Biochemist: The target is the HTH CENPB-type domain of human Tigger transposable element-derived protein 6.

Target sequence: QRKRMRSALYDDIDKAVFAWFQEIHAKNILVTGSVIRKKALNLANMLGYDNFQASVGWLNRFRDRHGIALKA

Starting nanobody, numbered sequentially along the chain: EVQLVESGGGLVQPGGSLTLSCAASGSVSAIFLSAWYRQAPGKKRELVAGITNDGSTNYMDSVKGRFTISRDNAKNSVYLQMNSLRAEDTAVYYCAALIIEVGFKLYWGQGTLVTVSS

This is the structural model for those sequences.
Amino acid sequence: QRKRMRSALYDDIDKAVFAWFQEIHAKNILVTGSVIRKKALNLANMLGYDNFQASVGWLNRFRDRHGIALKA
Amino acid sequence: EVQLVESGGGLVQPGGSLTLSCAASGSVSAIFLSAWYRQAPGKKRELVAGITNDGSTNYMDSVKGRFTISRDNAKNSVYLQMNSLRAEDTAVYYCAALIIEVGFKLYWGQGTLVTVSS
Repeated sequence: QRKRMRSALYDDIDKAVFAWFQEIHAKNILVTGSVIRKKALNLANMLGYDNFQASVGWLNRFRDRHGIALKA
Repeated sequence: EVQLVESGGGLVQPGGSLTLSCAASGSVSAIFLSAWYRQAPGKKRELVAGITNDGSTNYMDSVKGRFTISRDNAKNSVYLQMNSLRAEDTAVYYCAALIIEVGFKLYWGQGTLVTVSS
């Protein structure tokens, strides 16, 4: 199914971006939502997934999934 | 830094099987995602299968049920079991590894050729 492949790629992107977020947070580096969205887009481009948009909706779900407080 | 070496490619009949191996060395504990890509002549490189460090797997639709990605952490190796091979699976297969340090870095192997032909 097309949706399963895209969902799996989005899940990998989500996990990788969270791992990156945890690393920078451990170094006391604060990032905004726009920086998080850009990082996710860069990763998607690197992996060759052109259809990932890193929308505000995605960012909101990302923060909810990982318990991240709002606002940088 | 990670070095990746693929093996297991070759010529096989339609319906046959091959196992590709990818041995990793260097900063292997930093690998977050290992993946197999393939590129047929005149086509874009495409993601075939991936496995994260927590064991989660994903596959492109056309290979589901035929290909299996797996990992052996003791050997720092990732495998792609390819069954029920078809002519359209003919491609150079590449192993890739994603590291999440200060930024994302994607490392590539040199590729191994798989030819499915009568």

Structural biologist: Every structure and binding effect we discuss comes from prediction rather than measurement.

Biochemist: What do Ser56Gln and Tyr59Ile do in the nanobody's CDR2?

Structural biologist: They are predicted to diminish binding sharply. Ser56 hydrogen-bonds to target Lys15, while Tyr59 only grazes target Met5. The mutant has no reliable binding pose, so I can't blame either mutation alone. The starting nanobody remains our working design.

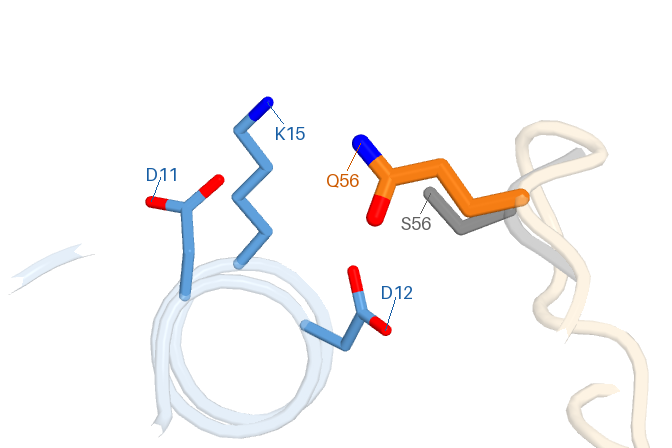
Ser56Gln is shown near target Asp11, Asp12 and Lys15, with the old side chain gray, the new one orange and target residues blue. Only one of the repeated predictions is pictured each time, with dashes for its possible hydrogen bonds; some don't hold up in repeat predictions, and the text doesn't count them.

Biochemist: What about Leu98Met with Gly103Gln, in CDR3?

Structural biologist: That design underperforms badly in silico. Leu98 rests against target Leu43, and Gly103 brushes target Lys39. Changing the leucine's shape or restricting the flexible glycine backbone might unsettle the loop, but the new complex is too uncertain to tell.

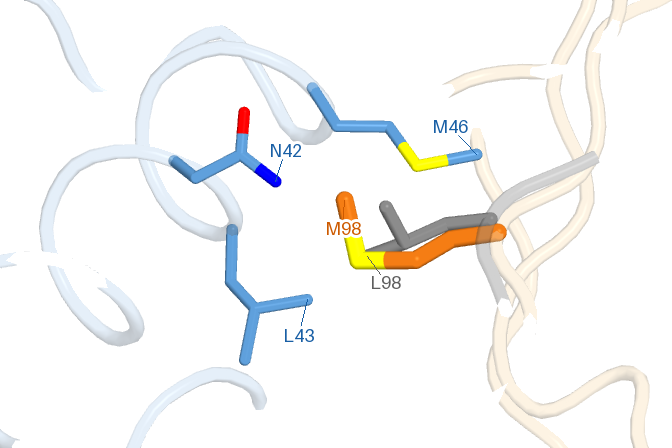
Leu98Met is overlaid near target Asn42, Leu43 and Met46.

Biochemist: And Ile100Asp with Gly103Val?

Structural biologist: The pair is predicted to be harmful. Ile100 covers target Ala16, Ala19 and Trp20. In the mutant's altered pose, Asp100 merely grazes target Lys39, and Val103 makes no steady contact. A carboxylate probably suits that nonpolar patch poorly, though losing the glycine may also matter.

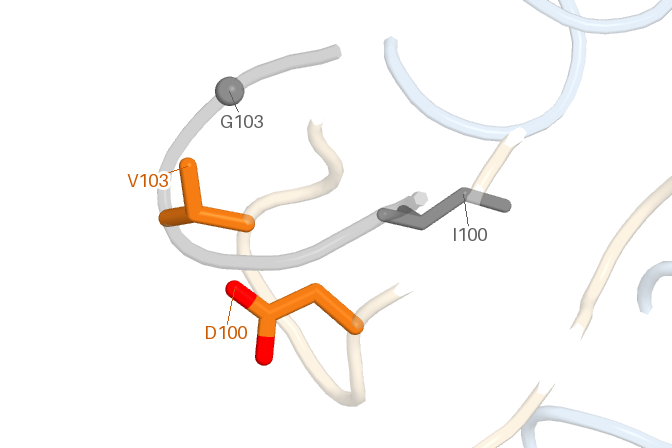
Ile100Asp and Gly103Val are shown with the old binder laid onto the new pose, with no target residue close enough to draw.

Biochemist: How do Asp54Trp and Leu98Tyr fare?

Structural biologist: They are predicted to be harmless, without a gain, and aren't kept. The pose changes, and Trp54 trades the aspartate's salt bridge with target Lys15 for packing against target Asp12, Lys15 and Ala16, plus a hydrogen bond to that Asp12. Tyr98 reaches target Met46 as well as Leu43. The extra packing may offset the lost charge pair.

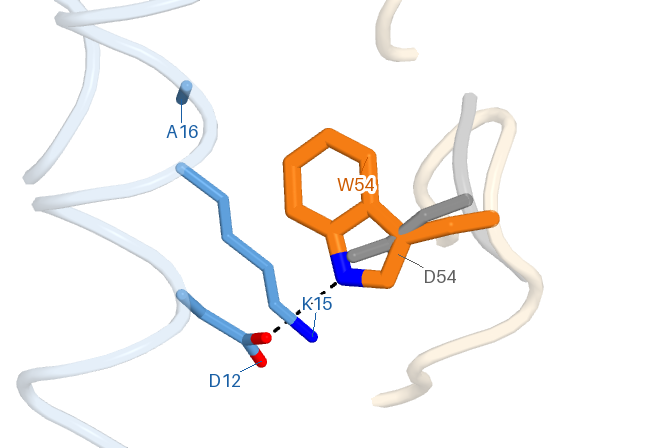
Asp54Trp is overlaid beside target Asp12, Lys15 and Ala16.

Biochemist: What happens with Leu33Phe and Asn58Arg?

Structural biologist: This design probably underperforms in silico. Phe33 keeps the leucine's contact with target Leu47 and adds target Asp12. Asn58 touches target Ala8 and hydrogen-bonds to Asp12, whereas Arg58 forms a salt bridge with that aspartate and hydrogen-bonds to target Tyr49 and the Leu9 backbone. These contacts look favorable and don't explain the result.

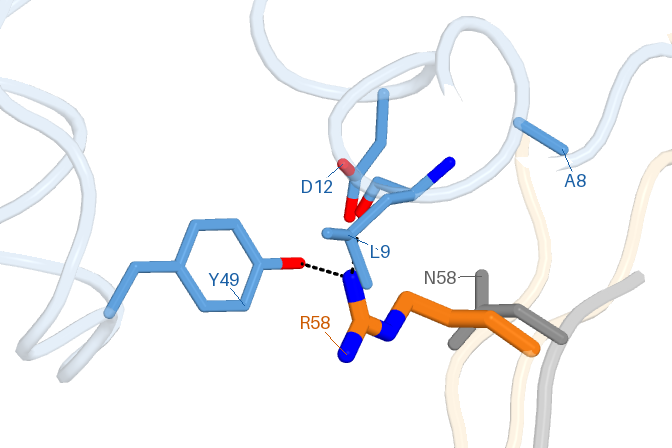
Asn58Arg appears with target Ala8, Leu9, Asp12 and Tyr49.

Biochemist: Suppose the mutations are Phe104Arg and Lys105Leu?

Structural biologist: They are predicted to be very harmful. Phe104 nestles among target Ala16, Val17, Trp20, Lys39, Leu43 and Met46, while Lys105 hardly reaches that methionine. No dependable pose emerges for the mutant. I suspect a positive charge is unwelcome in this largely hydrophobic pocket, although the two mutations aren't separated.

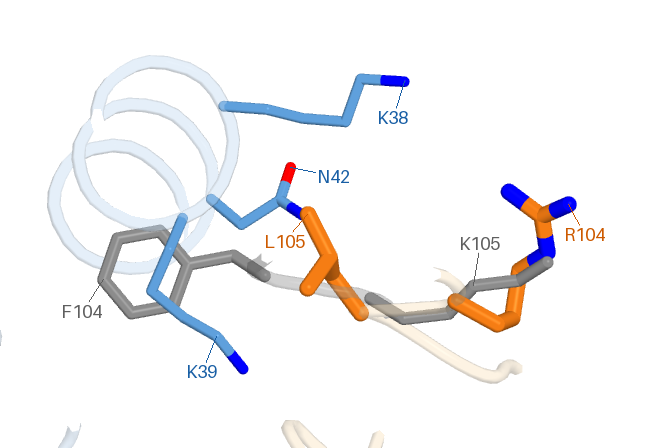
Phe104Arg and Lys105Leu are overlaid near target Lys38, Lys39 and Asn42.

Biochemist: And Phe32Ser with Leu106Ile?

Structural biologist: That combination is predicted to diminish binding greatly. Phe32 lies across target Lys15, Ala16 and Ala19, and Leu106 against target Met46 and Leu47. Serine can't cover the ring's area, and isoleucine branches differently from leucine. Either could spoil the fit, but the mutant can't be placed with confidence.

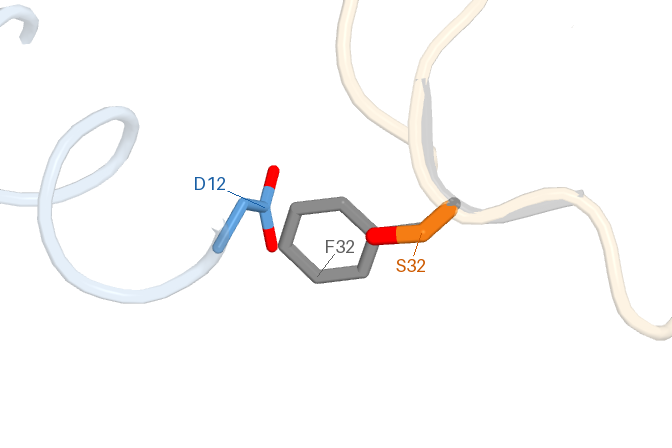
Phe32Ser is overlaid near target Asp12.

Biochemist: What do Leu33Arg and Glu101Gly give?

Structural biologist: A design that outperforms the starting one in silico and becomes the working design. Where Leu33 touches target Leu47, Arg33 lies against target Asp12 and forms a salt bridge with it. Position 101 only skims target Trp20 and Glu23, before and after. Elsewhere, binder Asn58 gains a hydrogen bond to target Tyr49. The new charge pair plausibly helps, but so might removing a glutamate near the target's Glu23.

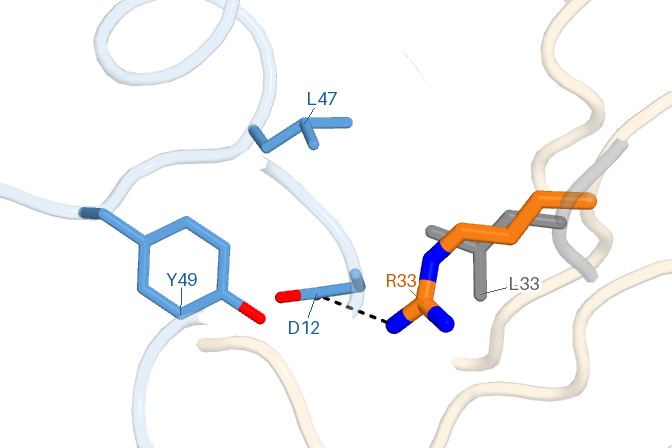
Leu33Arg is shown with target Asp12, Leu47 and Tyr49.

Biochemist: On that background, what about Gly103Glu and Lys105Tyr?

Structural biologist: They are predicted to be harmless but no better, so neither carries forward here. Glu103 turns a glancing contact with target Lys39 into a salt bridge, and position 105 still just brushes target Met46. Other contacts shift, with binder Asn58 losing its bond to target Tyr49, so gains and losses may cancel.

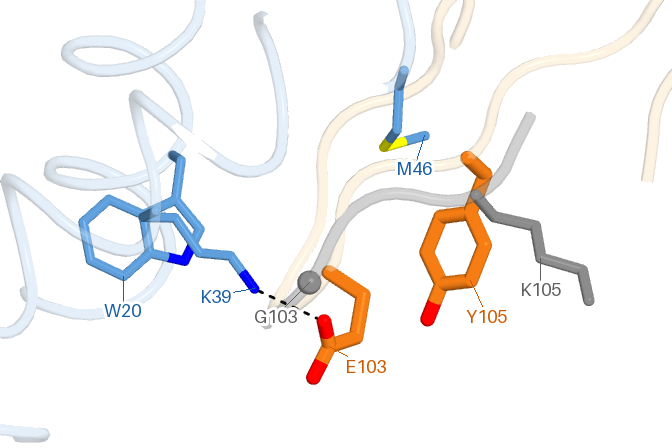
Gly103Glu and Lys105Tyr appear with target Trp20, Lys39 and Met46.

Biochemist: How does Phe32Asp with Val102Tyr compare?

Structural biologist: It underperforms by a wide margin in silico, with no trustworthy pose. The ring covering target Lys15, Ala16 and Ala19 gives way to a small charged group. Val102, which leans on target Lys27 and hydrogen-bonds through its backbone to target Trp20, becomes much bulkier. Either change could be responsible.

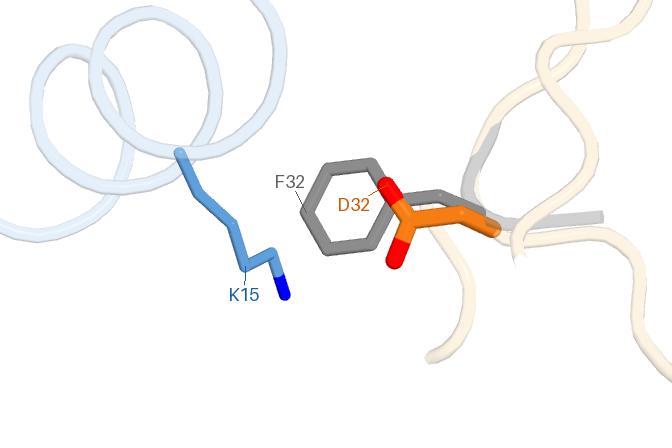
Phe32Asp is overlaid near target Lys15.

Biochemist: And Gly101Tyr with Val102Asp?

Structural biologist: These are predicted to diminish binding. Tyr101, like the glycine, scarcely meets the target, and Asp102 loses the valine's contacts with target Trp20 and Lys27. Binder Arg33 also loses its salt bridge and sits near the like-charged target Lys15, suggesting that the disturbance spreads beyond CDR3.

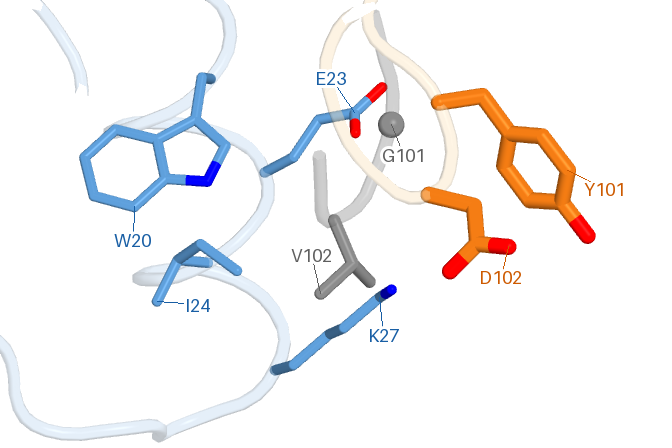
Val102Asp and Gly101Tyr are shown with target Trp20, Glu23, Ile24 and Lys27.

Biochemist: What if Val102Asp comes with Arg33Asn instead?

Structural biologist: That pairing is predicted to be severely harmful, and its pose is unresolved. Short, neutral asparagine can't reproduce the arginine's salt bridge to target Asp12. With the valine beside target Lys27 also replaced, the nanobody may lose its hold in two places at once.

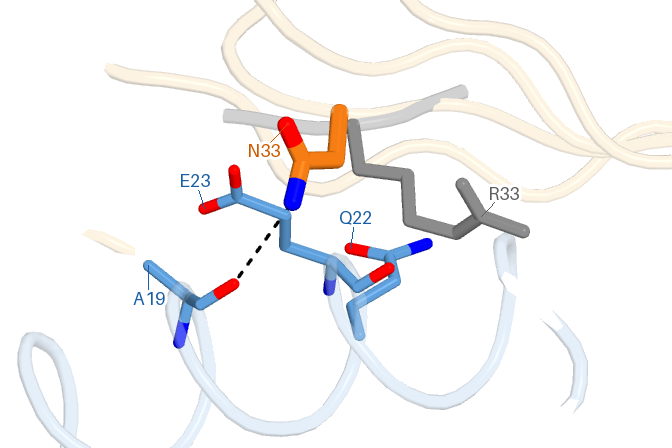
Arg33Asn is overlaid near target Ala19, Gln22 and Glu23.

Biochemist: What comes of Phe32Gln and Lys105Trp?

Structural biologist: The design underperforms heavily in silico and has no convincing pose. Lys105 has little contact to lose, so I suspect the missing Phe32 ring over target Lys15, Ala16 and Ala19. Serine, aspartate and glutamine there all accompany large losses, though always alongside another mutation.

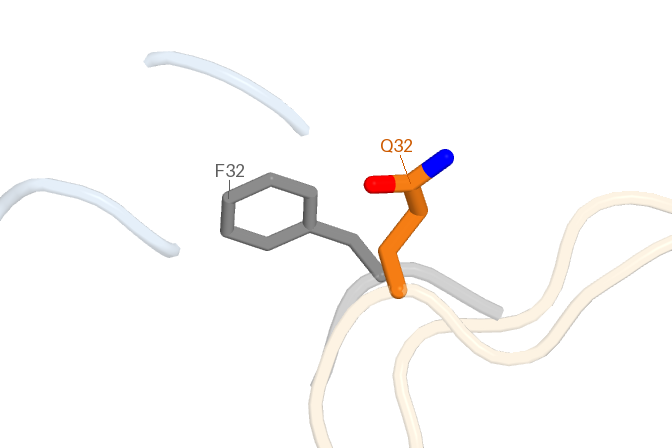
Phe32Gln is shown as an overlay, with no target residue near enough to draw.

Biochemist: And Arg33Asn together with Phe104Asp?

Structural biologist: They are predicted to diminish binding drastically. The arginine that pairs with target Asp12 goes, as does the ring between target Trp20, Leu43 and Met46. Burying aspartate there would probably be costly because it must shed water, but the mutant's placement is too doubtful to interpret.

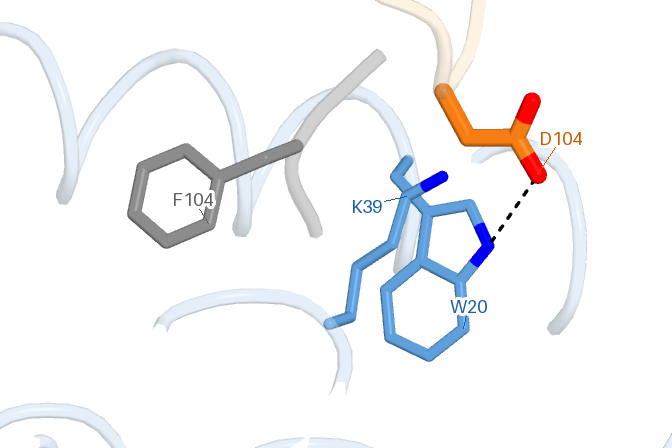
Phe104Asp is overlaid near target Trp20 and Lys39.

Biochemist: How about Thr52Ile with Lys105Tyr?

Structural biologist: The pair is predicted to boost binding, and both mutations join the working design. Thr52 has no steady contact, whereas Ile52 presses against target Asp12. Tyr105 loses even the lysine's faint contact with target Met46. Added packing from isoleucine seems the likelier cause, since the earlier design containing Lys105Tyr shows no gain, but neither mutation is assessed alone.

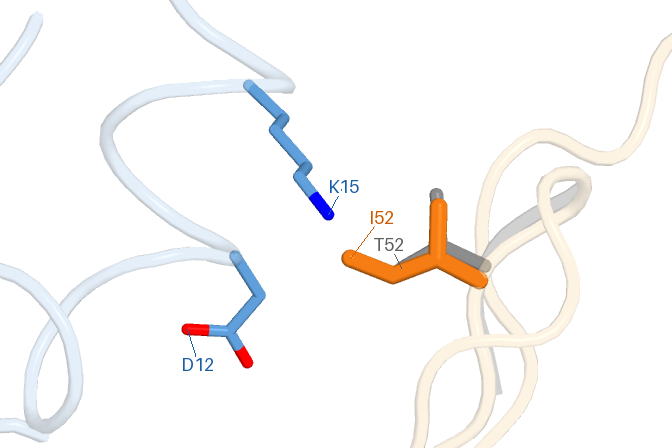
Thr52Ile appears beside target Asp12 and Lys15.

Biochemist: What do Val102Leu and Gly103Glu do from there?

Structural biologist: They leave performance about level in silico, so the working design stands. Leu102 keeps the backbone hydrogen bond to target Trp20 and the contact with Lys27, and adds target Ile24. Glu103 again pairs with target Lys39 without an overall benefit, perhaps because the salt bridge only repays the cost of lost hydration or backbone freedom.

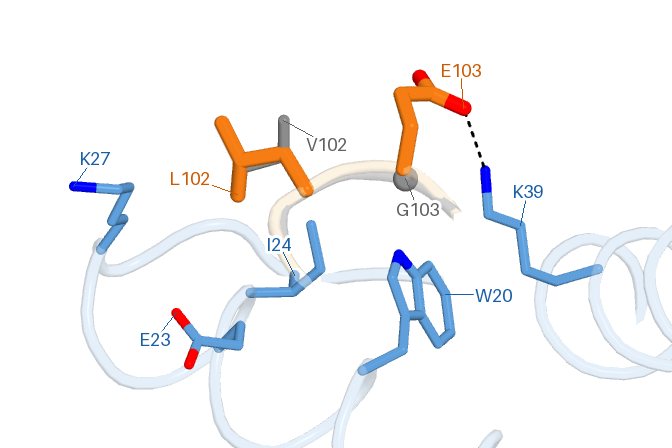
Val102Leu and Gly103Glu are shown with target Trp20, Glu23, Ile24, Lys27 and Lys39.

Biochemist: And Val102Leu with Ile100Val?

Structural biologist: This combination is predicted to be slightly helpful, and both are kept. Val100 covers target Ala16, Ala19 and Trp20, just as isoleucine does. Leu102 retains the valine's contacts and extends to target Glu23 and Ile24. The longer reach may help, possibly aided by the smaller side chain at 100.

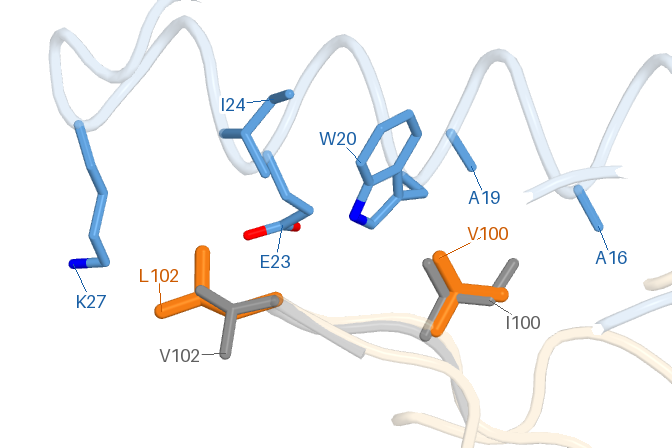
Val102Leu and Ile100Val appear with target Ala16, Ala19, Trp20, Glu23, Ile24 and Lys27.

Biochemist: What about Asn58Arg with Phe104Leu?

Structural biologist: That design underperforms the working design in silico. Leu104 stays in the pocket but loses the ring's contacts with target Val17 and Met46. Arg58 replaces hydrogen bonds to target Asp12 and Tyr49 with salt bridges to target Asp11 and Asp12, while approaching the target's positive Lys15. A less completely filled pocket could explain the loss, and arginine may contribute, since the other design containing Arg58 probably suffers too.

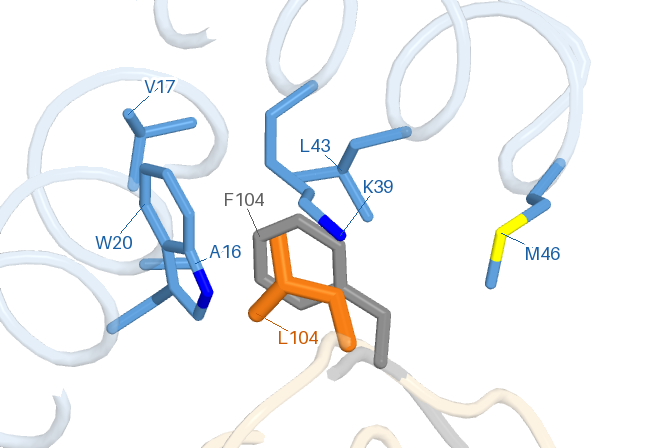
Phe104Leu is shown among target Ala16, Val17, Trp20, Lys39, Leu43 and Met46.

Biochemist: Which design comes out best overall?

Structural biologist: The one carrying Leu33Arg, Thr52Ile, Ile100Val, Glu101Gly, Val102Leu and Lys105Tyr. It far outperforms the starting nanobody in silico, and its interface is predicted with confidence.

Its sequence is: EVQLVESGGGLVQPGGSLTLSCAASGSVSAIFRSAWYRQAPGKKRELVAGIINDGSTNYMDSVKGRFTISRDNAKNSVYLQMNSLRAEDTAVYYCAALIVGLGFYLYWGQGTLVTVSS

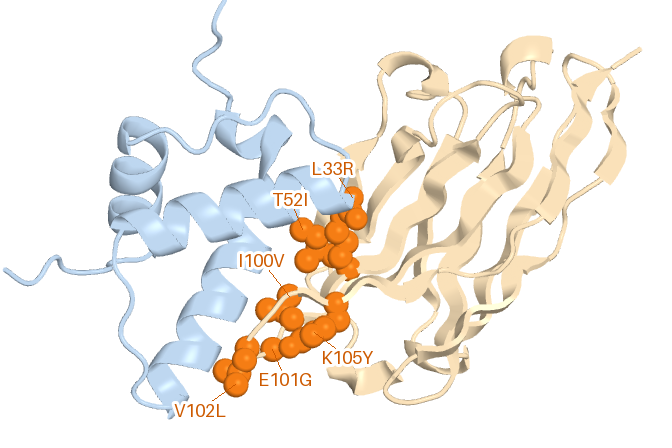
The whole final complex is shown with the target pale blue, the binder pale orange and side chains that differ from the start as orange spheres.

Biochemist: So what does this target want from a binder?

Structural biologist: The predictions favor hydrophobic coverage of its helices. Binder Phe104 fills the pocket around target Trp20, Leu43 and Met46, flanked by binder Leu98 and Leu106. Phe32 and a valine or isoleucine at binder position 100 cover target Ala16 and Ala19, while an aliphatic residue at 102, leucine in the best design, reaches toward target Ile24 and Lys27.

Beside that surface, they favor well-placed polar partners. Target Asp12 takes a salt bridge from binder Arg33, a hydrogen bond from Asn58 and packing from Ile52. Target Lys15 pairs with binder Asp54 and Ser56.

They disfavor designs with polar or charged replacements at binder positions 32, 100, 102 and 104, asparagine at 33, and probably arginine at 58. An extra salt bridge, such as the one from Glu103, doesn't guarantee better predicted binding. Because the mutations come in pairs, each of these preferences for a single position remains an inference.